# Reshaping a nanobody against a SnoaL-like protein

The target, a SnoaL-like domain-containing protein: MTLNTPKTWDELPPTITTYLTAHEAKDAATAITVFAPDAVVTDEGHTYRGHDSISDWLCNAASEFSFTTEFVGATTPEAGGVDVVQHLEGDFPGGTADLHFRFTLDGALITRLVIEP

The starting binder, a 119-residue nanobody: QVQLVESGGGLVQPGGSLRLSCAASGFLLLYADMYWVRQAPGKGPEWLSHMSALSDTTKYTDSVKGRFTISRDNAKNTLYLQMNSLKPDDTAVYYCVALSLSFPLRLYWGQGTQVTVSS

The two are predicted to dock like this:
Amino acid sequence: MTLNTPKTWDELPPTITTYLTAHEAKDAATAITVFAPDAVVTDEGHTYRGHDSISDWLCNAASEFSFTTEFVGATTPEAGGVDVVQHLEGDFPGGTADLHFRFTLDGALITRLVIEP
Amino acid sequence: QVQLVESGGGLVQPGGSLRLSCAASGFLLLYADMYWVRQAPGKGPEWLSHMSALSDTTKYTDSVKGRFTISRDNAKNTLYLQMNSLKPDDTAVYYCVALSLSFPLRLYWGQGTQVTVSS
Repeated sequence: MTLNTPKTWDELPPTITTYLTAHEAKDAATAITVFAPDAVVTDEGHTYRGHDSISDWLCNAASEFSFTTEFVGATTPEAGGVDVVQHLEGDFPGGTADLHFRFTLDGALITRLVIEP
Repeated sequence: QVQLVESGGGLVQPGGSLRLSCAASGFLLLYADMYWVRQAPGKGPEWLSHMSALSDTTKYTDSVKGRFTISRDNAKNTLYLQMNSLKPDDTAVYYCVALSLSFPLRLYWGQGTQVTVSS
């Protein structure tokens, strides 16, 4: 498998699909289980370190908008990890957005997640 | 916690200029879609200008196009609105608004700054 090769949903590690599914369902209890205890999440430049901070971040999920999230694709960057792109469409200003979810795994656990446009 | 704090409003004569500032904390402006919105007494909000996340792409409503300029200083995490050729109809409270594009997808509003254009 070559670097930067596009991946389908079914080719993603189960850790990542568990996170993405739980996140969309606002299921923080399931979502936290796939993070390493010392994991770090960076979301739009704000950093959450460790399970307590990440759990609080996961529980702060309320949005004033109705929108859908659709898996677009994923790649494996040269630096390692998995870069997942999701497409958002809804009643927020602009109506559409693409987000990158950049995962670093150690075995079955996420050690780092970066979310950015 | 996300905060947006506007400043630079005030009283100005017709034809004058003002520069509004919006200092952001709790996130990086570069990663959000940013807007200037104004609300005049008795009227609904008017979405004036937009700067897209991660780019310098800008859009303006017709009423301010050519007179107002949105800009972003990433080093200061500050959004600006340069307002030239001000008219009495520009009198309003001006708000800096951020659309967070990640989790959660949400609008954040500043407290607003008053701009008054009169003789």

The nanobody's CDR3 loop lies across a site lined by the target's His23, Trp57, Phe65, Phe67 and Phe92, with acidic Asp43 and Glu44 alongside. CDR1, CDR2 and framework Trp47 add contacts at target Pro93 and Pro117. Numbering is sequential along each chain, not an antibody scheme.

All structures and binding effects here are computed, and none has been tested experimentally. Each step makes swaps in the incumbent, the best binder so far.

## Step 1: P104A

What happens when a CDR3 proline becomes alanine?

Prediction: The variant is superior by the score and becomes the incumbent. Like proline, Ala104 rests against target Ala61, but it adds a backbone hydrogen bond to Ser63. Freeing the backbone may let the loop resettle: binder Phe103 reaches target Phe101, although some hydrogen bonds to Asp43 and Glu44 disappear.

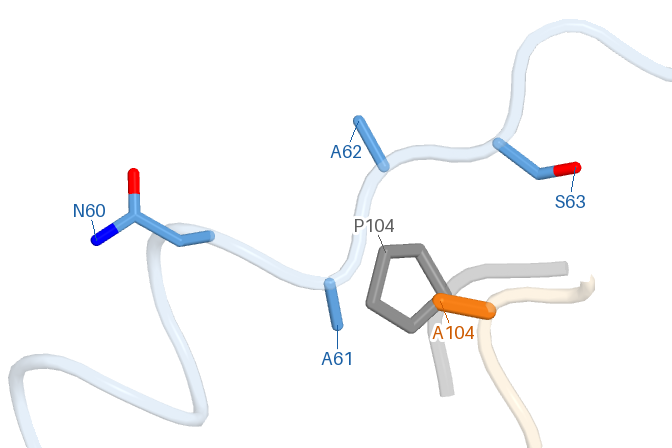
P104A near target Asn60 to Ser63, with the old side chain gray, the new one orange and target residues blue. Each close-up shows one of several predicted models, with close polar atoms joined by dashes; only those that persist from model to model count as bonds in the text.

## Step 2: G26Q+Y31T+L99I+Y108H

How do paired swaps in CDR1 and CDR3 fare?

Prediction: This combination is far inferior by the score. Binder Tyr31 had touched target Glu116 and Pro117, binder Leu99 met Phe92 and Pro93, and Tyr108 hydrogen-bonded to Glu44, which Gly26 only grazed. The variant has no reliable pose, and no single swap can be blamed.

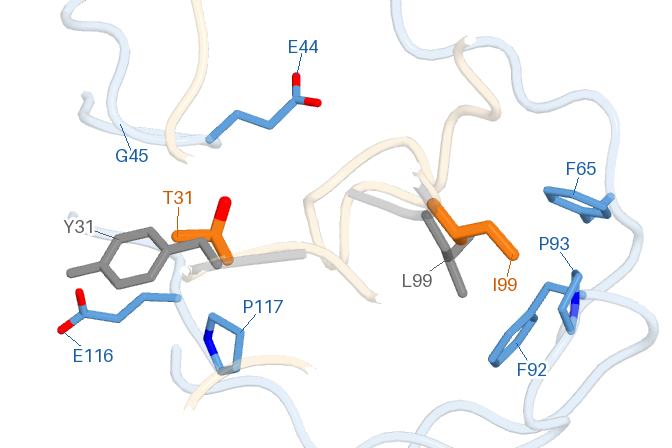
Y31T and L99I near target Phe92, Pro93, Glu116 and Pro117.

## Step 3: F103Y

Does a hydroxyl on this CDR3 ring matter?

Prediction: The two are level by the score, so the incumbent stays. Phenylalanine touches target His23 and Phe101. Tyrosine touches His23, Trp57, Ala61 and Ile115, and its backbone bonds to Asp43. A longer contact list brings no clear advantage.

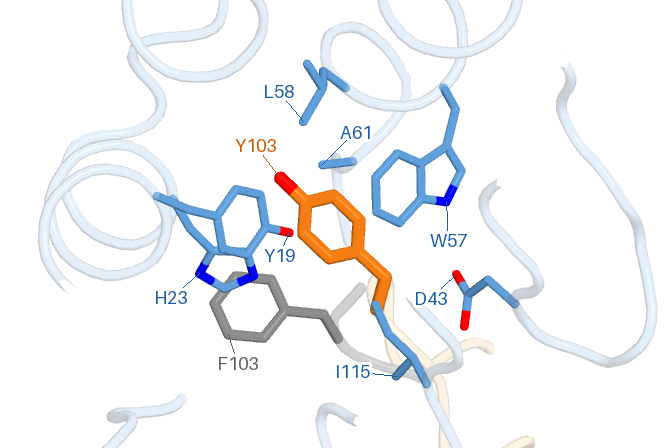
F103Y among target His23, Asp43, Trp57, Ala61 and Ile115.

## Step 4: L28T+Y31L+F103Y+R106N

What if that tyrosine comes with three other swaps?

Prediction: The result is superior by the score, and all four swaps carry forward. Binder Tyr103 sits against target His23, Trp57, Phe101 and Ile115, with a backbone bond to Asp43. Thr28 gives up a marginal contact, Leu31 keeps target Pro117 but loses Glu116, and Asn106 forfeits arginine's salt bridge to Glu44. Binder Tyr108 now leans on Glu44. F103Y alone made little difference, so the other swaps probably contribute, but their shares are unknown.

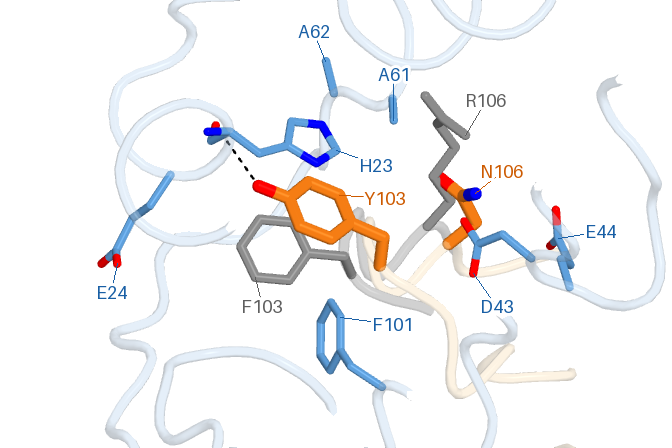
F103Y and R106N near target His23, Asp43, Glu44 and Phe101.

## Step 5: Y103E

Can glutamate take the ring's place?

Prediction: By the score, it is far inferior. Glu103 keeps tyrosine's neighbors and adds a hydrogen bond to target His23, while binder Tyr108 stops packing against Glu44. The likely cost is burying a negative charge among largely nonpolar side chains, close to target Asp43.

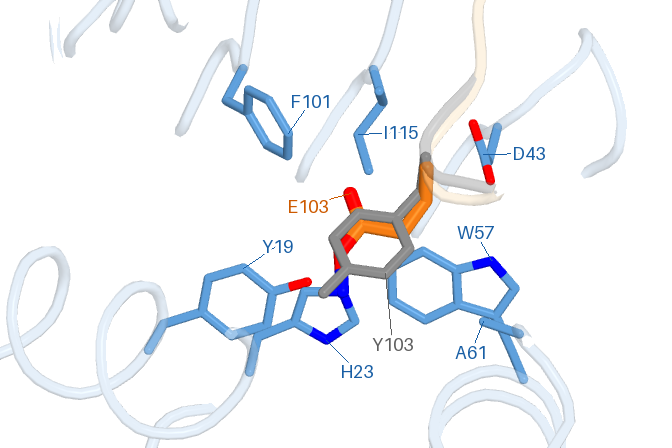
Y103E among target His23, Asp43, Trp57, Phe101 and Ile115.

## Step 6: S100R+L101F+S102P+Y103K

How does the loop respond to four consecutive swaps?

Prediction: The rewritten loop is far inferior by the score. In the incumbent, Ser100 and Ser102 meet target Glu44, binder Leu101 touches Pro117, and Tyr103 occupies the pocket by His23. No dependable pose remains. Added bulk, charge or proline's rigidity could each be responsible.

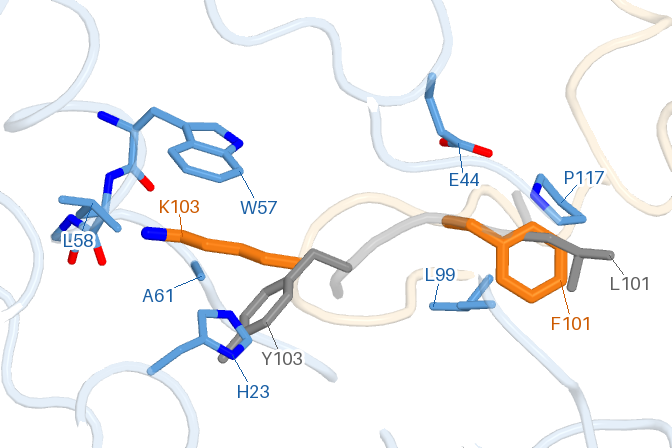
Y103K and L101F near target His23, Glu44, Trp57 and Pro117.

## Step 7: Y103F

What does removing the hydroxyl do in this background?

Prediction: The score is essentially unchanged, and Tyr103 stays. Phenylalanine retains target His23, Phe101, Ile115 and the backbone bond to Asp43, trading Trp57 for Ala61. As in step 3, the hydroxyl appears dispensable.

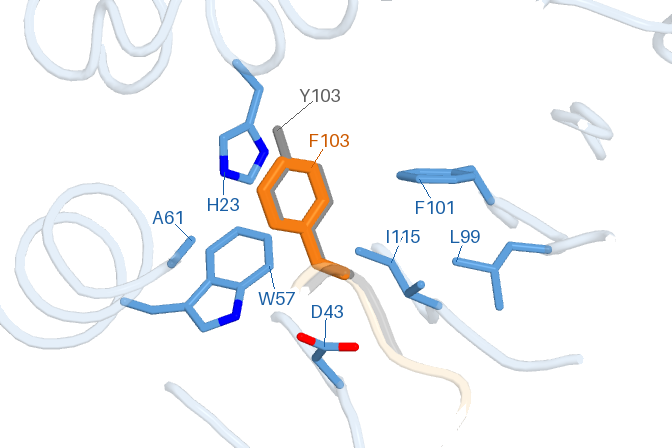
Y103F among target His23, Trp57, Ala61, Phe101 and Ile115.

## Step 8: S102G+Y103V+L105I+L107E

What comes of this mix of size, shape and charge changes?

Prediction: It ties with the incumbent by the score and is not kept. Val103 retains tyrosine's contacts except target Ile115. Ile105 holds leucine's place against Phe67, Leu88 and Phe92, adding Phe65 and backbone bonds. Gly102 bonds to target Glu44 through its backbone, while Glu107 keeps Phe65 but loses Pro93. Nonpolar replacements at 103 and 105 seem acceptable, though gains and losses may cancel.

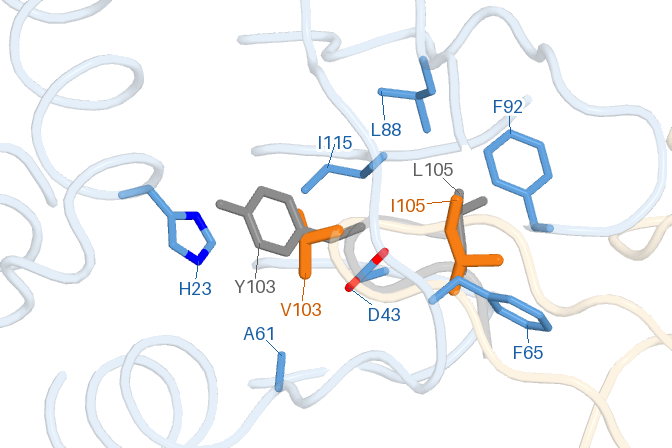
Y103V and L105I near target His23, Phe65, Leu88 and Phe92.

## Step 9: L105D

How does aspartate compare with this CDR3 leucine?

Prediction: Aspartate is far inferior by the score. Binder Leu105 nestles among target Phe67, Leu88 and Phe92, whereas the variant finds no convincing pose. That greasy patch probably cannot repay the cost of stripping water from a carboxylate.

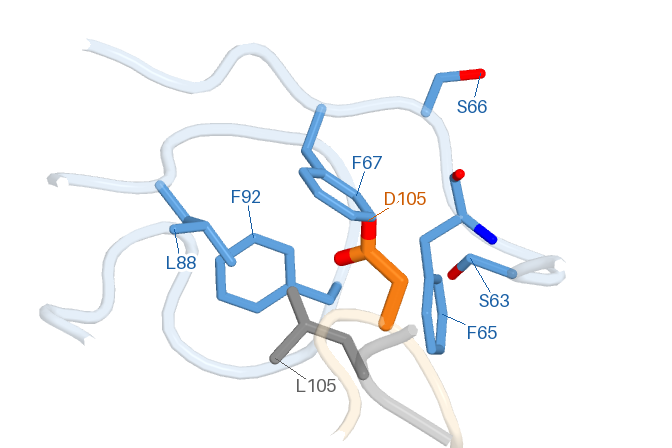
L105D laid onto the incumbent's pose, near target Phe65, Phe67, Leu88 and Phe92.

## Step 10: L31F+S102G+Y103F+A104P

What happens when proline returns with three other swaps?

Prediction: The set is inferior by the score. Binder Phe103 stays in its pocket, but Phe31 only brushes target Pro117 and Gly102 only skims Glu44. Pro104 loses alanine's backbone bond to Ser63, and binder Tyr108 lets go of Glu44. Step 1 makes proline a suspect, though it is not isolated here.

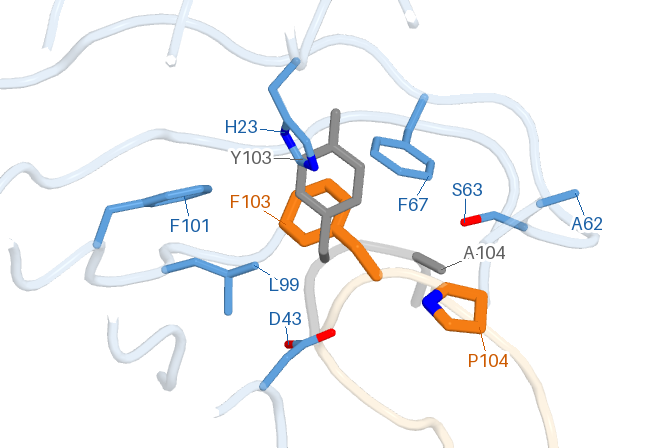
Y103F and A104P near target His23, Ser63, Phe67 and Phe101.

## Step 11: Y35R

What does arginine do at this CDR1 position?

Prediction: The swap proves far inferior by the score. Arg35 touches target Pro93, as tyrosine does, and adds a hydrogen bond to its backbone. The contacts do not explain the drop, though a flat ring may suit proline better than a flexible, charged chain.

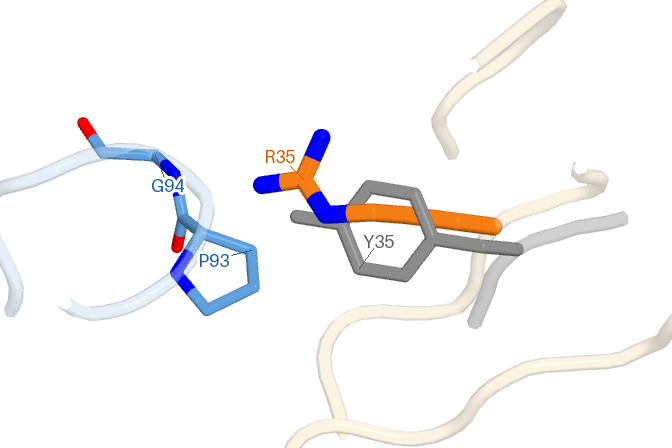
Y35R beside target Pro93 and Gly94.

## Step 12: L99Y

How does tyrosine fare at the base of CDR3?

Prediction: Tyrosine ranks as far inferior by the score. Binder Leu99 lies against target Phe92 and Pro93, and with the swap no trustworthy pose emerges. The larger, rigid side chain may be hard to accommodate.

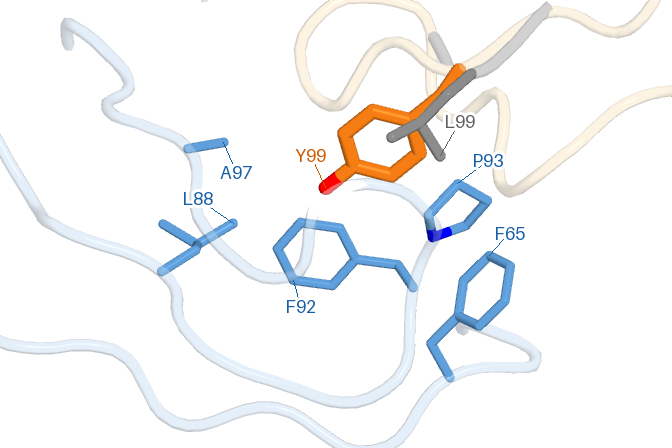
L99Y laid onto the incumbent's pose, near target Phe65, Phe92 and Pro93.

## Step 13: N106S

Does a smaller polar residue make a difference here?

Prediction: Serine comes out far inferior by the score. Binder Asn106 only grazes target Glu44, and Ser106 makes no consistent contact. So small a contact change leaves the result unexplained, although the loop's own shape could be involved.

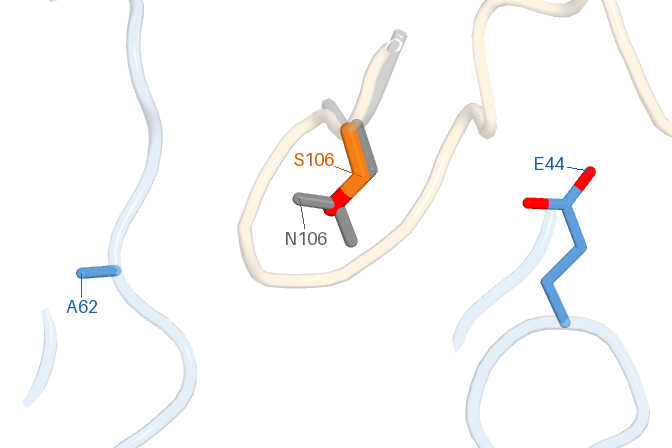
N106S near target Glu44 and Ala62.

## Step 14: Y103K

How does the pocket take a positive charge?

Prediction: Lysine is inferior by the score. It keeps target His23, Trp57 and the bond to Asp43, and bonds to the backbones of Trp57 and Asn60, but loses Phe101 and Ile115. Its hydrocarbon stem and bonded tip may explain why it suffers less than glutamate.

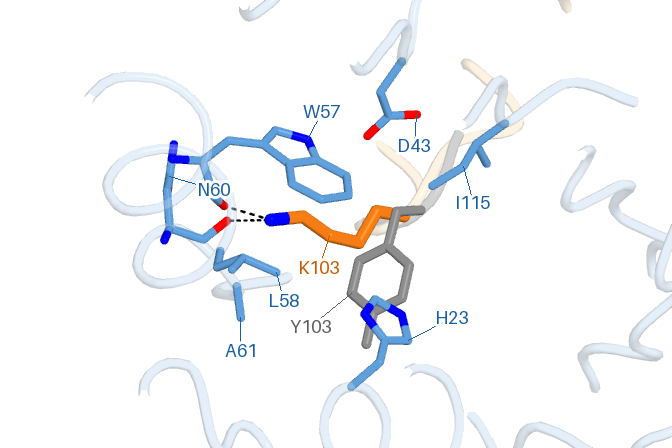
Y103K among target His23, Asp43, Trp57, Asn60 and Ile115.

## Step 15: Y108L

What changes with leucine at the end of CDR3?

Prediction: This variant is far inferior by the score. Binder Tyr108 both lies against target Glu44 and hydrogen-bonds to it, while leucine has no lasting contact. New bonds elsewhere in the loop apparently cannot replace that pairing.

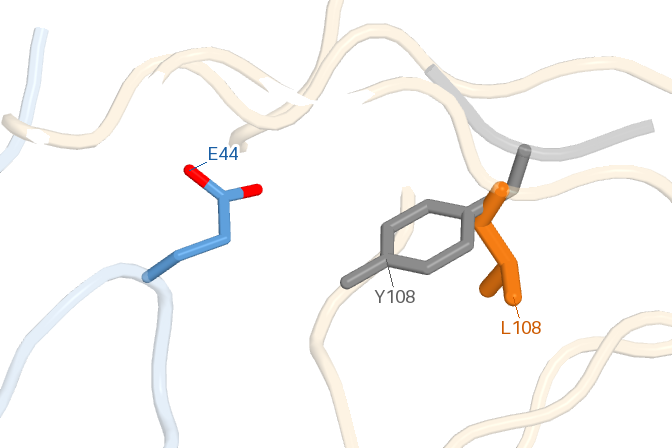
Y108L beside target Glu44.

## Step 16: L99F

How does a ring without a hydroxyl fare at binder position 99?

Prediction: By the score, phenylalanine is far inferior. It keeps leucine's contacts with target Phe92 and Pro93 and adds Phe65, but binder Trp47 loses Pro93. Since both rings fare badly here, crowding is a plausible cause.

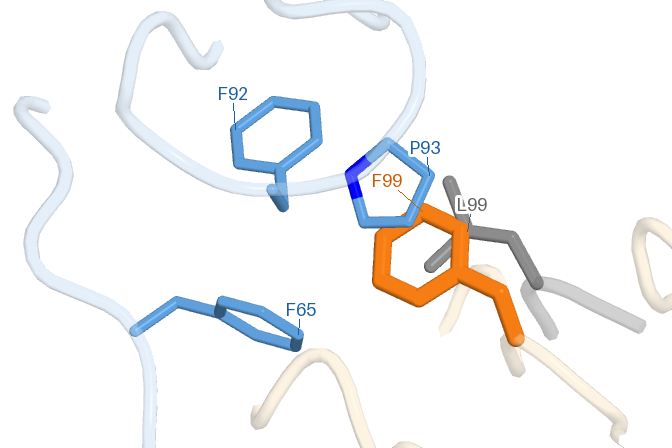
L99F against target Phe65, Phe92 and Pro93.

## The final design

The best design is the incumbent from step 4: QVQLVESGGGLVQPGGSLRLSCAASGFTLLLADMYWVRQAPGKGPEWLSHMSALSDTTKYTDSVKGRFTISRDNAKNTLYLQMNSLKPDDTAVYYCVALSLSYALNLYWGQGTQVTVSS

It carries L28T+Y31L+F103Y+P104A+R106N and is far superior to the start by the score. Confidence in its predicted interface is moderate.

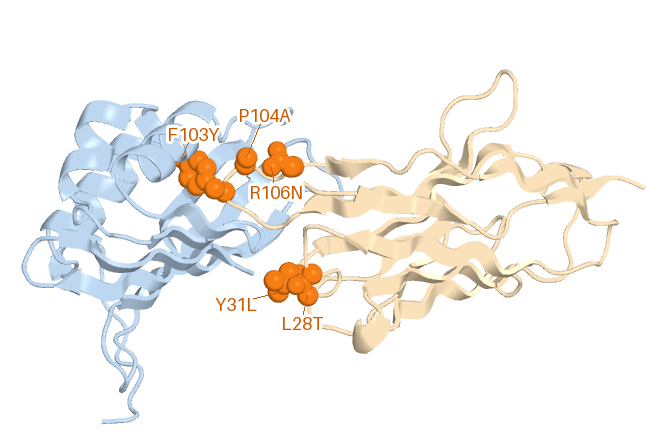
The final complex, with the target pale blue, the binder pale orange and side chains that differ from the start as orange spheres.

## What this target wants

The predictions favor a CDR3 with nonpolar anchors. Binder position 103 suits tyrosine or phenylalanine against target His23, Phe101 and Ile115, and position 105 suits leucine against Phe67, Leu88 and Phe92. Valine and isoleucine, respectively, are tolerated within one combination. Between the anchors, alanine is preferred to proline.

Around target Pro93, the models favor binder Leu99 and Tyr35, supported by Trp47. At target Glu44, they favor Tyr108, with Ser100 also hydrogen-bonding. Asn106 is preferred to serine, for reasons that remain unclear.

The swaps to avoid are charges at binder positions 103 and 105, rings at 99, arginine at 35 and leucine at 108. An extra contact or hydrogen bond is no guarantee of better predicted binding when the side chain is a poor match for its surroundings.